Interviewer: A methionine on a target helix sits amid the site, with aromatic side chains nearby. The target is a DUF4878 domain-containing protein from Micromonosporaceae, and the design is a 94-residue minibinder.

Target: MRAMIRKAMIVMPLFVFSLAACGSNADKPETSPSSTSPTPAAAVASEAAPSPSAQAPSEEAALRQAVVAYSDAFLDAKPTVGYELFSARCKERVTLSEFTGMLTAAKQMYGKAMPIKTFEAQISGDLARVTYTYDVPALNQNKEPWVREDGKWKQDDC

Starting design: ERRLSRSMLKRMLRYLRAVFRGVPGVFRDLVALLRTMNAREPIAIFQALGRFVAYDRKGRPSPPYEFVPRLSPETRARLRDAIRELRRARRRAR

This is the structural model for those sequences.
């Protein structure tokens, strides 16, 4: 089973993190208190009171709107709009100038804004994983991470 | 040195992989080239390839990628060769 073959082709695009999966579990003790964090957020039993279910239409609609805005800004090369949809973490990794250069290239490559064809989201608190497709499969995103910061959804896949 | 956004790089590379499907060795070499550069030259490479794809998609002649700022003559030659091999492979797939 030369799974390496498949990994070589897929990992390359995502290659960055590598080992996060396994190497660390051996050091379970290193985070022994991780679970004992006495839930100071216990007061945030907010999950118990999410009357508007995590998938409430207004929240998923807000996320979908943010994803559509990012997709349109990306494919139509509107860098300031798209950059404001980056999470704070992603802005620390990518400057506006670098983002602008990439959007210019992407617009030349794809040619036109392409509407999202299908959209699904899994929302858990301030985190979301979105899956969306286009008529050009290379643009499809599977479980792309999004995070809510200051009440607004931001793209966090960097 | 800063690196390109992973999300942007992922989308661009997946698209290029689809374009270069008939010549996976050429695609692999392009990826290796992009990984050894700082952010400025990889962006210029993507811009050159994007122009090629745009013209190819519209049935127009290949764009003059020799006119891309910040690309060395060696890099331009490699892109020209990559595009030539792609076109050759597409003709064989008929």
């Amino acid at each position: 089973m030369r799974a390496m073959i498949r990994k070589a082709m897929i990992v390359m695009p995502l290659f960055v993190f590598s080992l996060a999966a396994c190497g660390s579990n051996a050091d379970k003790p290193e985070t022994s208190p991780s679970s004992t964090s006495p839930t100071p957020a216990a007061a945030v039993a907010s999950e118990a009171a999410p009357s508007p279910s995590a998938q409430a239409p207004s929240e998923e609609a807000a996320l979908r709107q943010a994803v559509v805005a990012y997709s349109d800004a990306f494919l139509d090369a509107k860098p300031t709009v798209g950059y404001e949809l980056f999470s704070a973490r992603c802005k620390e990794r990518v400057t506006l100038s670098e983002f602008t250069g990439m959007l210019t290239a992407a617009k030349q490559m794809y040619g036109k804004a392409m509407p999202i064809k299908t959209f699904e989201a899994q929302i858990s608190g301030d985190l979301a994983r979105v899956t969306y497709t286009y008529d050009v499969p290379a643009l499809n995103q599977n479980k792309e991470p999004w995070v809510r910061e200051d009440g607004k959804w931001k793209q966090d896949d960097c | 040195e800063r690196r390109l956004s992973r999300s942007m790089l992922k989308r661009m590379l997946r698209y290029l992989r689809a374009v270069f499907r008939g010549v996976p060795g050429v695609f692999r070499d392009l990826v290796a080239l992009l990984r050894t550069m700082n952010a400025r030259e990889p962006i210029a490479i993507f811009q050159a390839l994007g122009r090629f794809v745009a013209y190819d998609r519209k049935g127009r002649p290949s764009p003059p990628y020799e006119f891309v700022p910040r690309l060395s003559p060696e890099t331009r030659a490699r892109l020209r060769d990559a595009i030539r091999e792609l076109r050759r492979a597409r003709r064989r797939a008929r």

Designer: That methionine is M102. All structures and changes in binding here come from computation, not measurement. Each trial modifies the template, the best design so far.

Interviewer: What comes of the binder replacements R to F at position 6, L to K at 16 and Q to S at 47?

Designer: The variant is predicted to bind worse. In the template, these residues rest against target C158, M109 and A105, respectively. A charged lysine may suit the greasy M109 poorly, but the variant cannot be placed reliably, so its contacts are unknown.

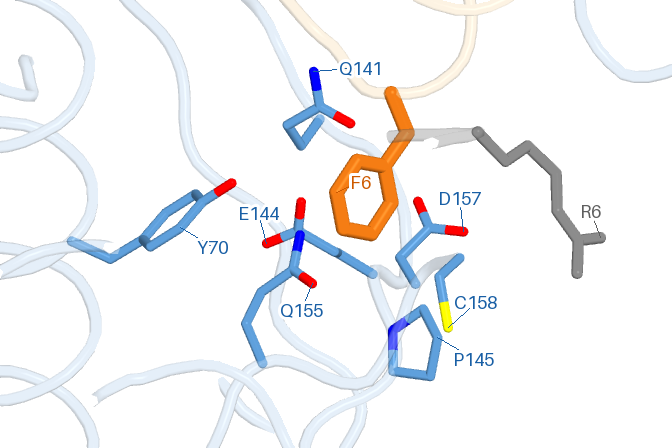
R to F at position 6, overlaid on the template pose near target Q155, D157 and C158, with the old side chain gray, the new orange and target residues blue. These views use one predicted model apiece and draw its polar contacts as dashes; the text goes by what most predictions agree on, which may be fewer bonds.

Interviewer: And S to G at position 7, M to F at 12 and R to Q at 51?

Designer: A predicted loss. In the binder's first helix, S7 hydrogen-bonds to target Q155 and D157, while M12 lies against M102, A105 and M109. Binder R51 only grazes Q108. No dependable pose emerges; glycine may loosen the helix, or the rigid ring may fit badly.

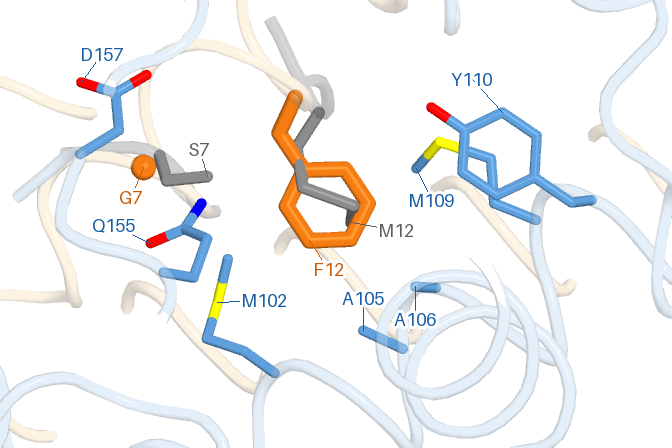
M to F at position 12 and S to G at 7, overlaid near target M102, M109 and D157.

Interviewer: How about R to M at position 2 with S to D at 7?

Designer: Predicted affinity decreases. Binder R2 lies against target E98, and S7 against D157. The new arrangement is uncertain, but removing positive charge and adding negative charge beside these acids is plausibly unfavorable.

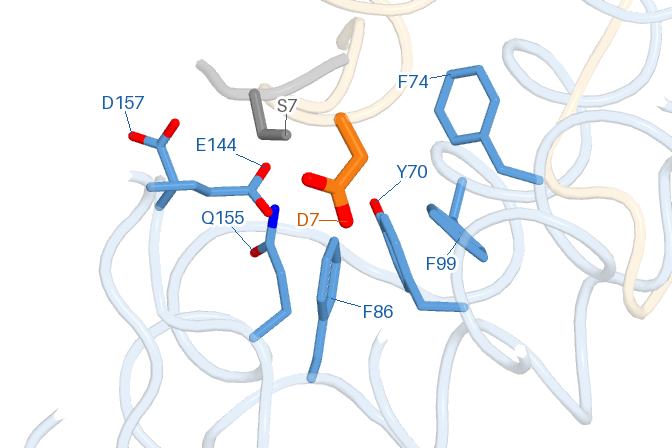
S to D at position 7, overlaid near target E144, Q155 and D157.

Interviewer: L to N at position 4 and A to G at 54?

Designer: The calculation disfavors them. Binder L4, in a loop, touches target M102, and A54 in the third helix brushes Q108. Without a trustworthy pose, I can only suspect lost hydrophobic contact or a floppier helix.

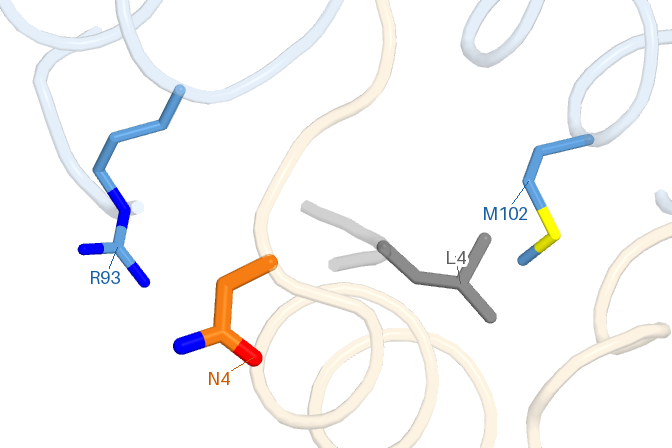
L to N at position 4, overlaid near target R93 and M102.

Interviewer: What about K to R at position 10, I to V at 43 and F to H at 67?

Designer: This is predicted to bind better and becomes the template. Binder R10 keeps the salt bridge to target D157, while the smaller V43 retains G101 and M102 but leaves E98. Position 67 has no stable contact either way. The binder shifts, so its R11 gains a salt bridge to E144 and its S7 loses the bond to Q155. No single replacement can be credited.

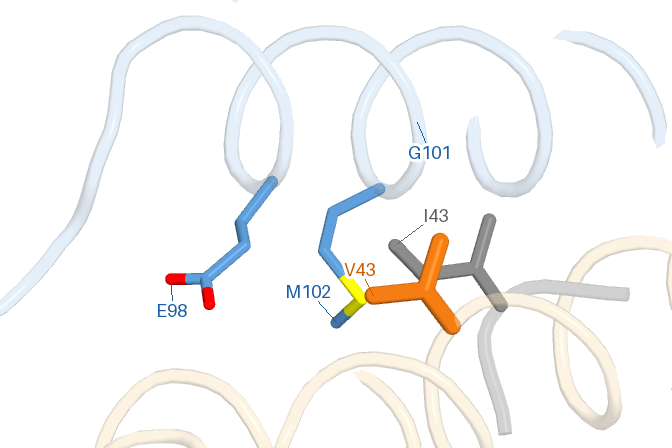
I to V at position 43, beside target E98, G101 and M102.

Interviewer: L to F at position 16, F to I at 46 and R to K at 90?

Designer: A large predicted loss. Binder L16 and F46 both meet target M109, and F46 also meets M102; R90 has no lasting contact. The new contacts are unresolved, but reshaping the hydrophobic surface around those methionines may spoil the fit.

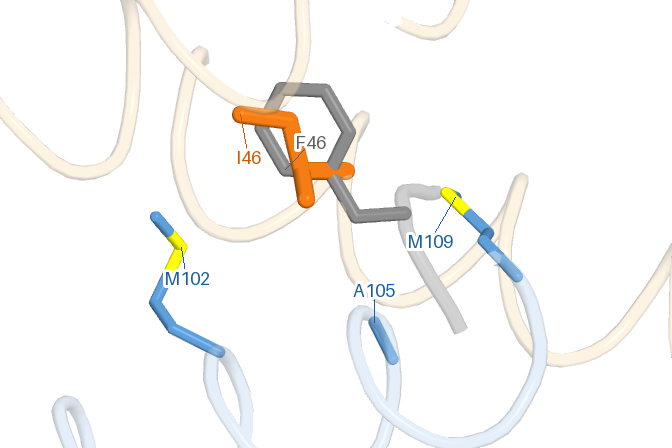
F to I at position 46, beside target M102, A105 and M109.

Interviewer: How does the trial of R to H at position 11, V to K at 19 and R to L at 57 go?

Designer: Predicted affinity decreases sharply. Binder R11 lies against target F74 and Q141, hydrogen-bonds to Y132 and pairs with E144. Binder R57 bonds to the backbone of Q108 and M109, while V19 has no regular partner. No clear pose results, but histidine probably lacks arginine's reach and charge, and leucine's side chain cannot hydrogen-bond.

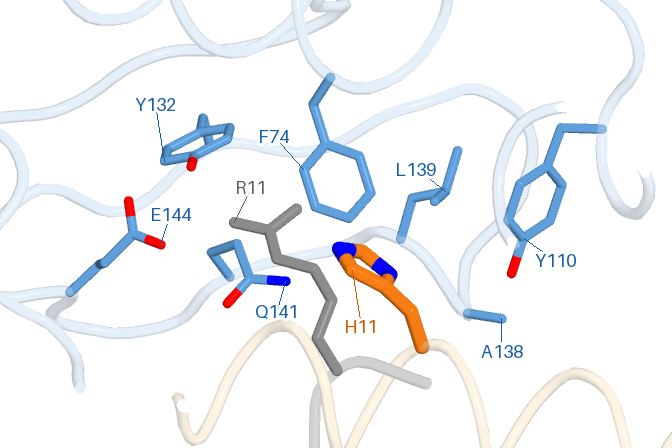
R to H at position 11, beside target F74, Y132, Q141 and E144.

Interviewer: Suppose R to H at position 11 comes with Q to S at 47 and R to Q at 51?

Designer: That is predicted to bind far worse. Binder Q47 only skims the target, and R51 has a backbone hydrogen bond with Q108. The variant's placement is uncertain. Losing R11 is the suspect shared with the previous trial, though neither isolates it.

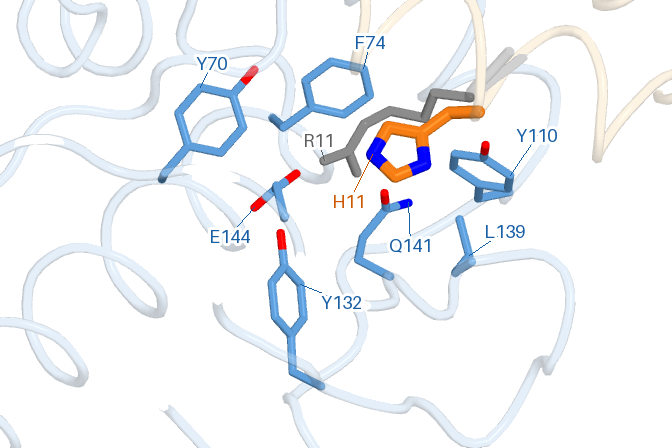
R to H at position 11, overlaid near target Y70, F74 and E144.

Interviewer: R to Y at position 14 and R to T at 57?

Designer: Strongly disfavored by the calculation. Both binder arginines hydrogen-bond to target backbone, R14 at N140 and R57 at Q108 and M109. The replacements may fail to reproduce those bonds, though there is no reliable pose to check.

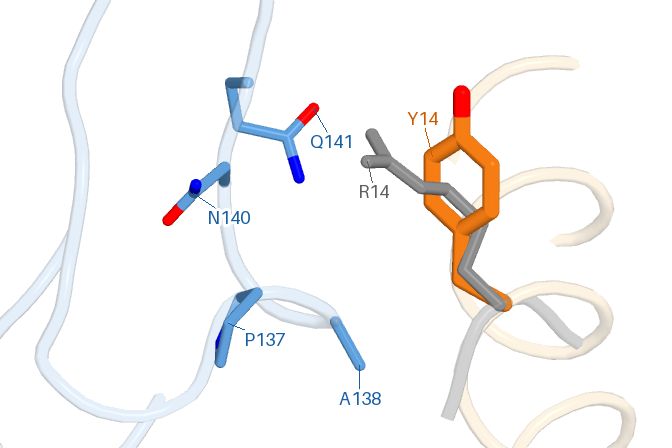
R to Y at position 14, overlaid near target A138 and N140.

Interviewer: M to V at position 8, Y to L at 15 and Q to N at 47?

Designer: The predicted loss is large. Binder M8 nestles against target F74, F99 and M102, Y15 meets M109 and Y110, and Q47 makes only glancing contact. The new geometry is unclear; the shorter, branched valine and leucine may leave gaps.

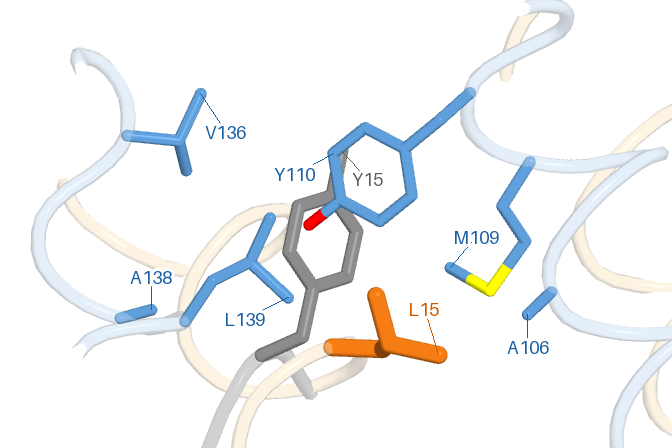
Y to L at position 15, beside target M109 and Y110.

Interviewer: And M to F at position 8 with Y to M at 15?

Designer: Predicted affinity increases greatly, and both enter the template. Binder F8 keeps target F99 and M102, leaves F74 and adds V94 and E98. Binder M15 gives up tyrosine's hydrogen bond to the M109 backbone, but fits against M102, A106, Y110 and L139, with a backbone hydrogen bond to Y110. The pose shifts, and binder R10 loses its salt bridge. A broad ring and a flexible chain may together fill this hydrophobic surface better.

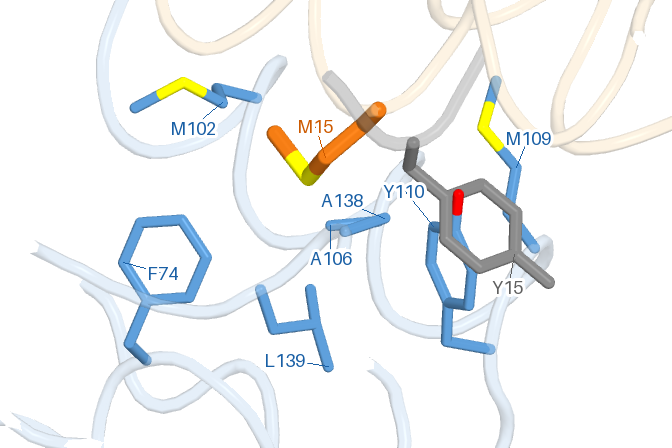
Y to M at position 15, beside target M102, A106, Y110 and L139.

Interviewer: L to A at position 49 and G to Q at 50?

Designer: The pair is predicted to bind much worse. Both binder positions lightly touch target M109, and G50 also approaches A105 and Q108. Glutamine may crowd the facing helices, but the variant has no settled placement to confirm that.

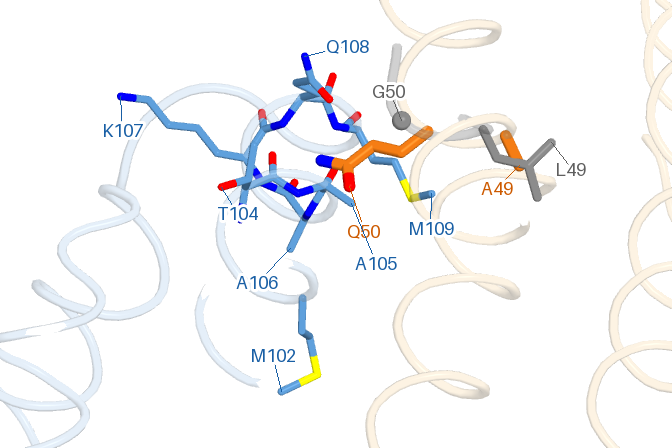
G to Q at position 50 and L to A at 49, overlaid near target A105, Q108 and M109.

Interviewer: What of A to K at position 18 and V to H at 19?

Designer: The calculation heavily disfavors them. Binder A18 grazes target Y110 and A138, and V19 grazes M109 and Y110. Those faint contacts explain little, and the new ones cannot be assigned.

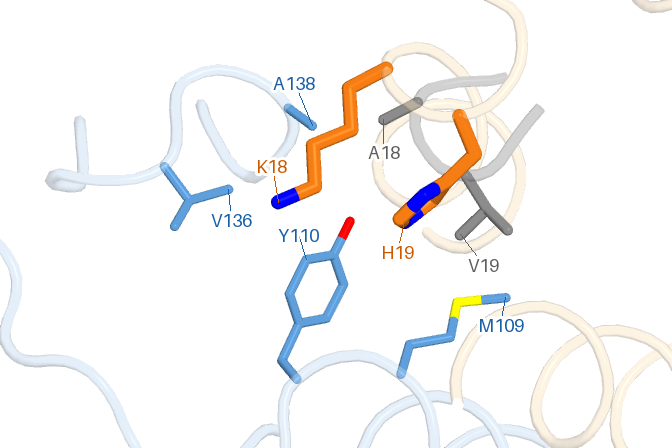
A to K at position 18 and V to H at 19, beside target M109, Y110 and A138.

Interviewer: A to D at position 18 and Y to R at 65?

Designer: A predicted gain, and both are carried forward. Binder D18 turns alanine's light touch into a hydrogen bond with target Y110 and packing against A138. Meanwhile, binder M15 loses its backbone bond to Y110, and L16 leaves M109. Loop position 65 has no persistent contact before or after, so the short, bond-accepting aspartate seems the likelier cause, though it is not isolated.

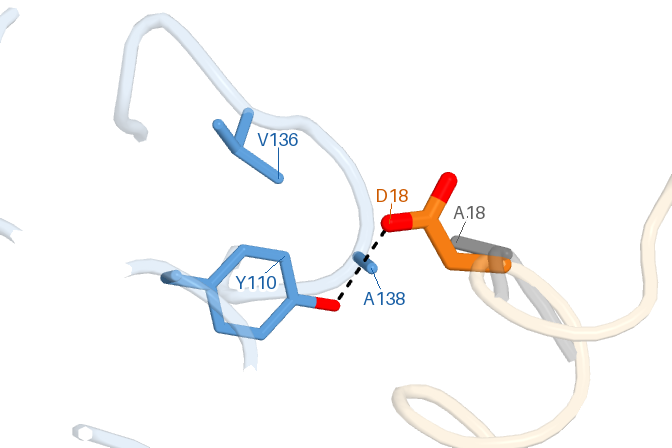
A to D at position 18, with the old binder overlaid on the new pose, near target Y110 and A138.

Interviewer: M to W at position 12, L to E at 13 and T to S at 36?

Designer: Predicted affinity decreases steeply. Binder M12 touches only target M102, whereas W12 also reaches F74, A105, A106 and M109. Positions 13 and 36 make no steady contact in either form. The binder shifts, gaining some contacts but losing the packing of its L4 on E98 and its S7 on D157 and C158. Tryptophan's bulk may displace the helix despite touching more of the target.

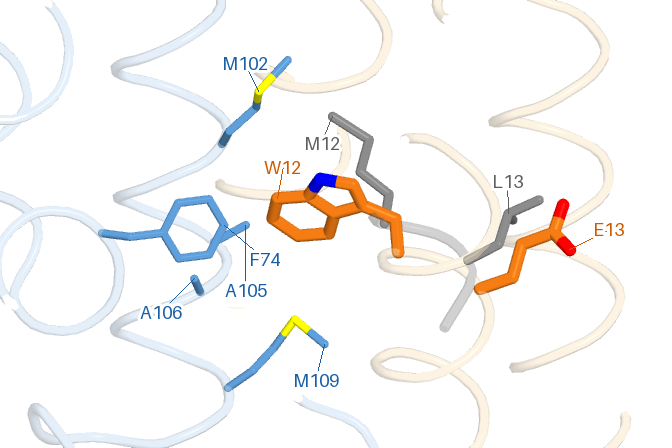
M to W at position 12 and L to E at 13, with target F74, M102 and M109.

Interviewer: Which design is best overall?

Designer: The one carrying F8, R10, M15, D18, V43, R65 and H67. It is predicted to bind far better than the start, with a confidently modelled interface.

Its sequence: ERRLSRSFLRRMLRMLRDVFRGVPGVFRDLVALLRTMNAREPVAIFQALGRFVAYDRKGRPSPPREHVPRLSPETRARLRDAIRELRRARRRAR

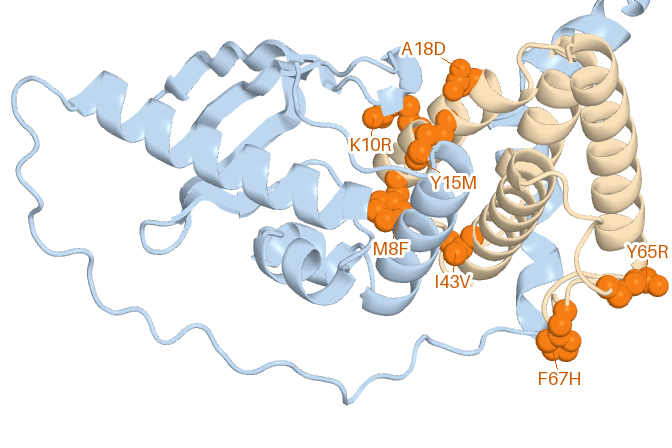
The final complex, with the target pale blue, the binder pale orange and side chains that differ from the start as orange spheres.

Interviewer: What does this target want from a binder?

Designer: The predictions favor hydrophobic side chains around target M102: phenylalanines at binder positions 8 and 46, and flexible methionines at 12 and 15. Polar contacts surround them. In the final model, binder R11 pairs with target E144 and D157, S7 bonds to the backbone of D157 and C158, D18 to Y110, and R57 to the backbone of Q108 and M109.

Because replacements come in groups, the cautions are inferences. The predictions favor keeping the binder's arginines at 11, 14 and 57 and its glycine at 50, and avoiding glycine or aspartate at 7, shorter branched side chains at 8, 15 and 46, and bulky rings at 12.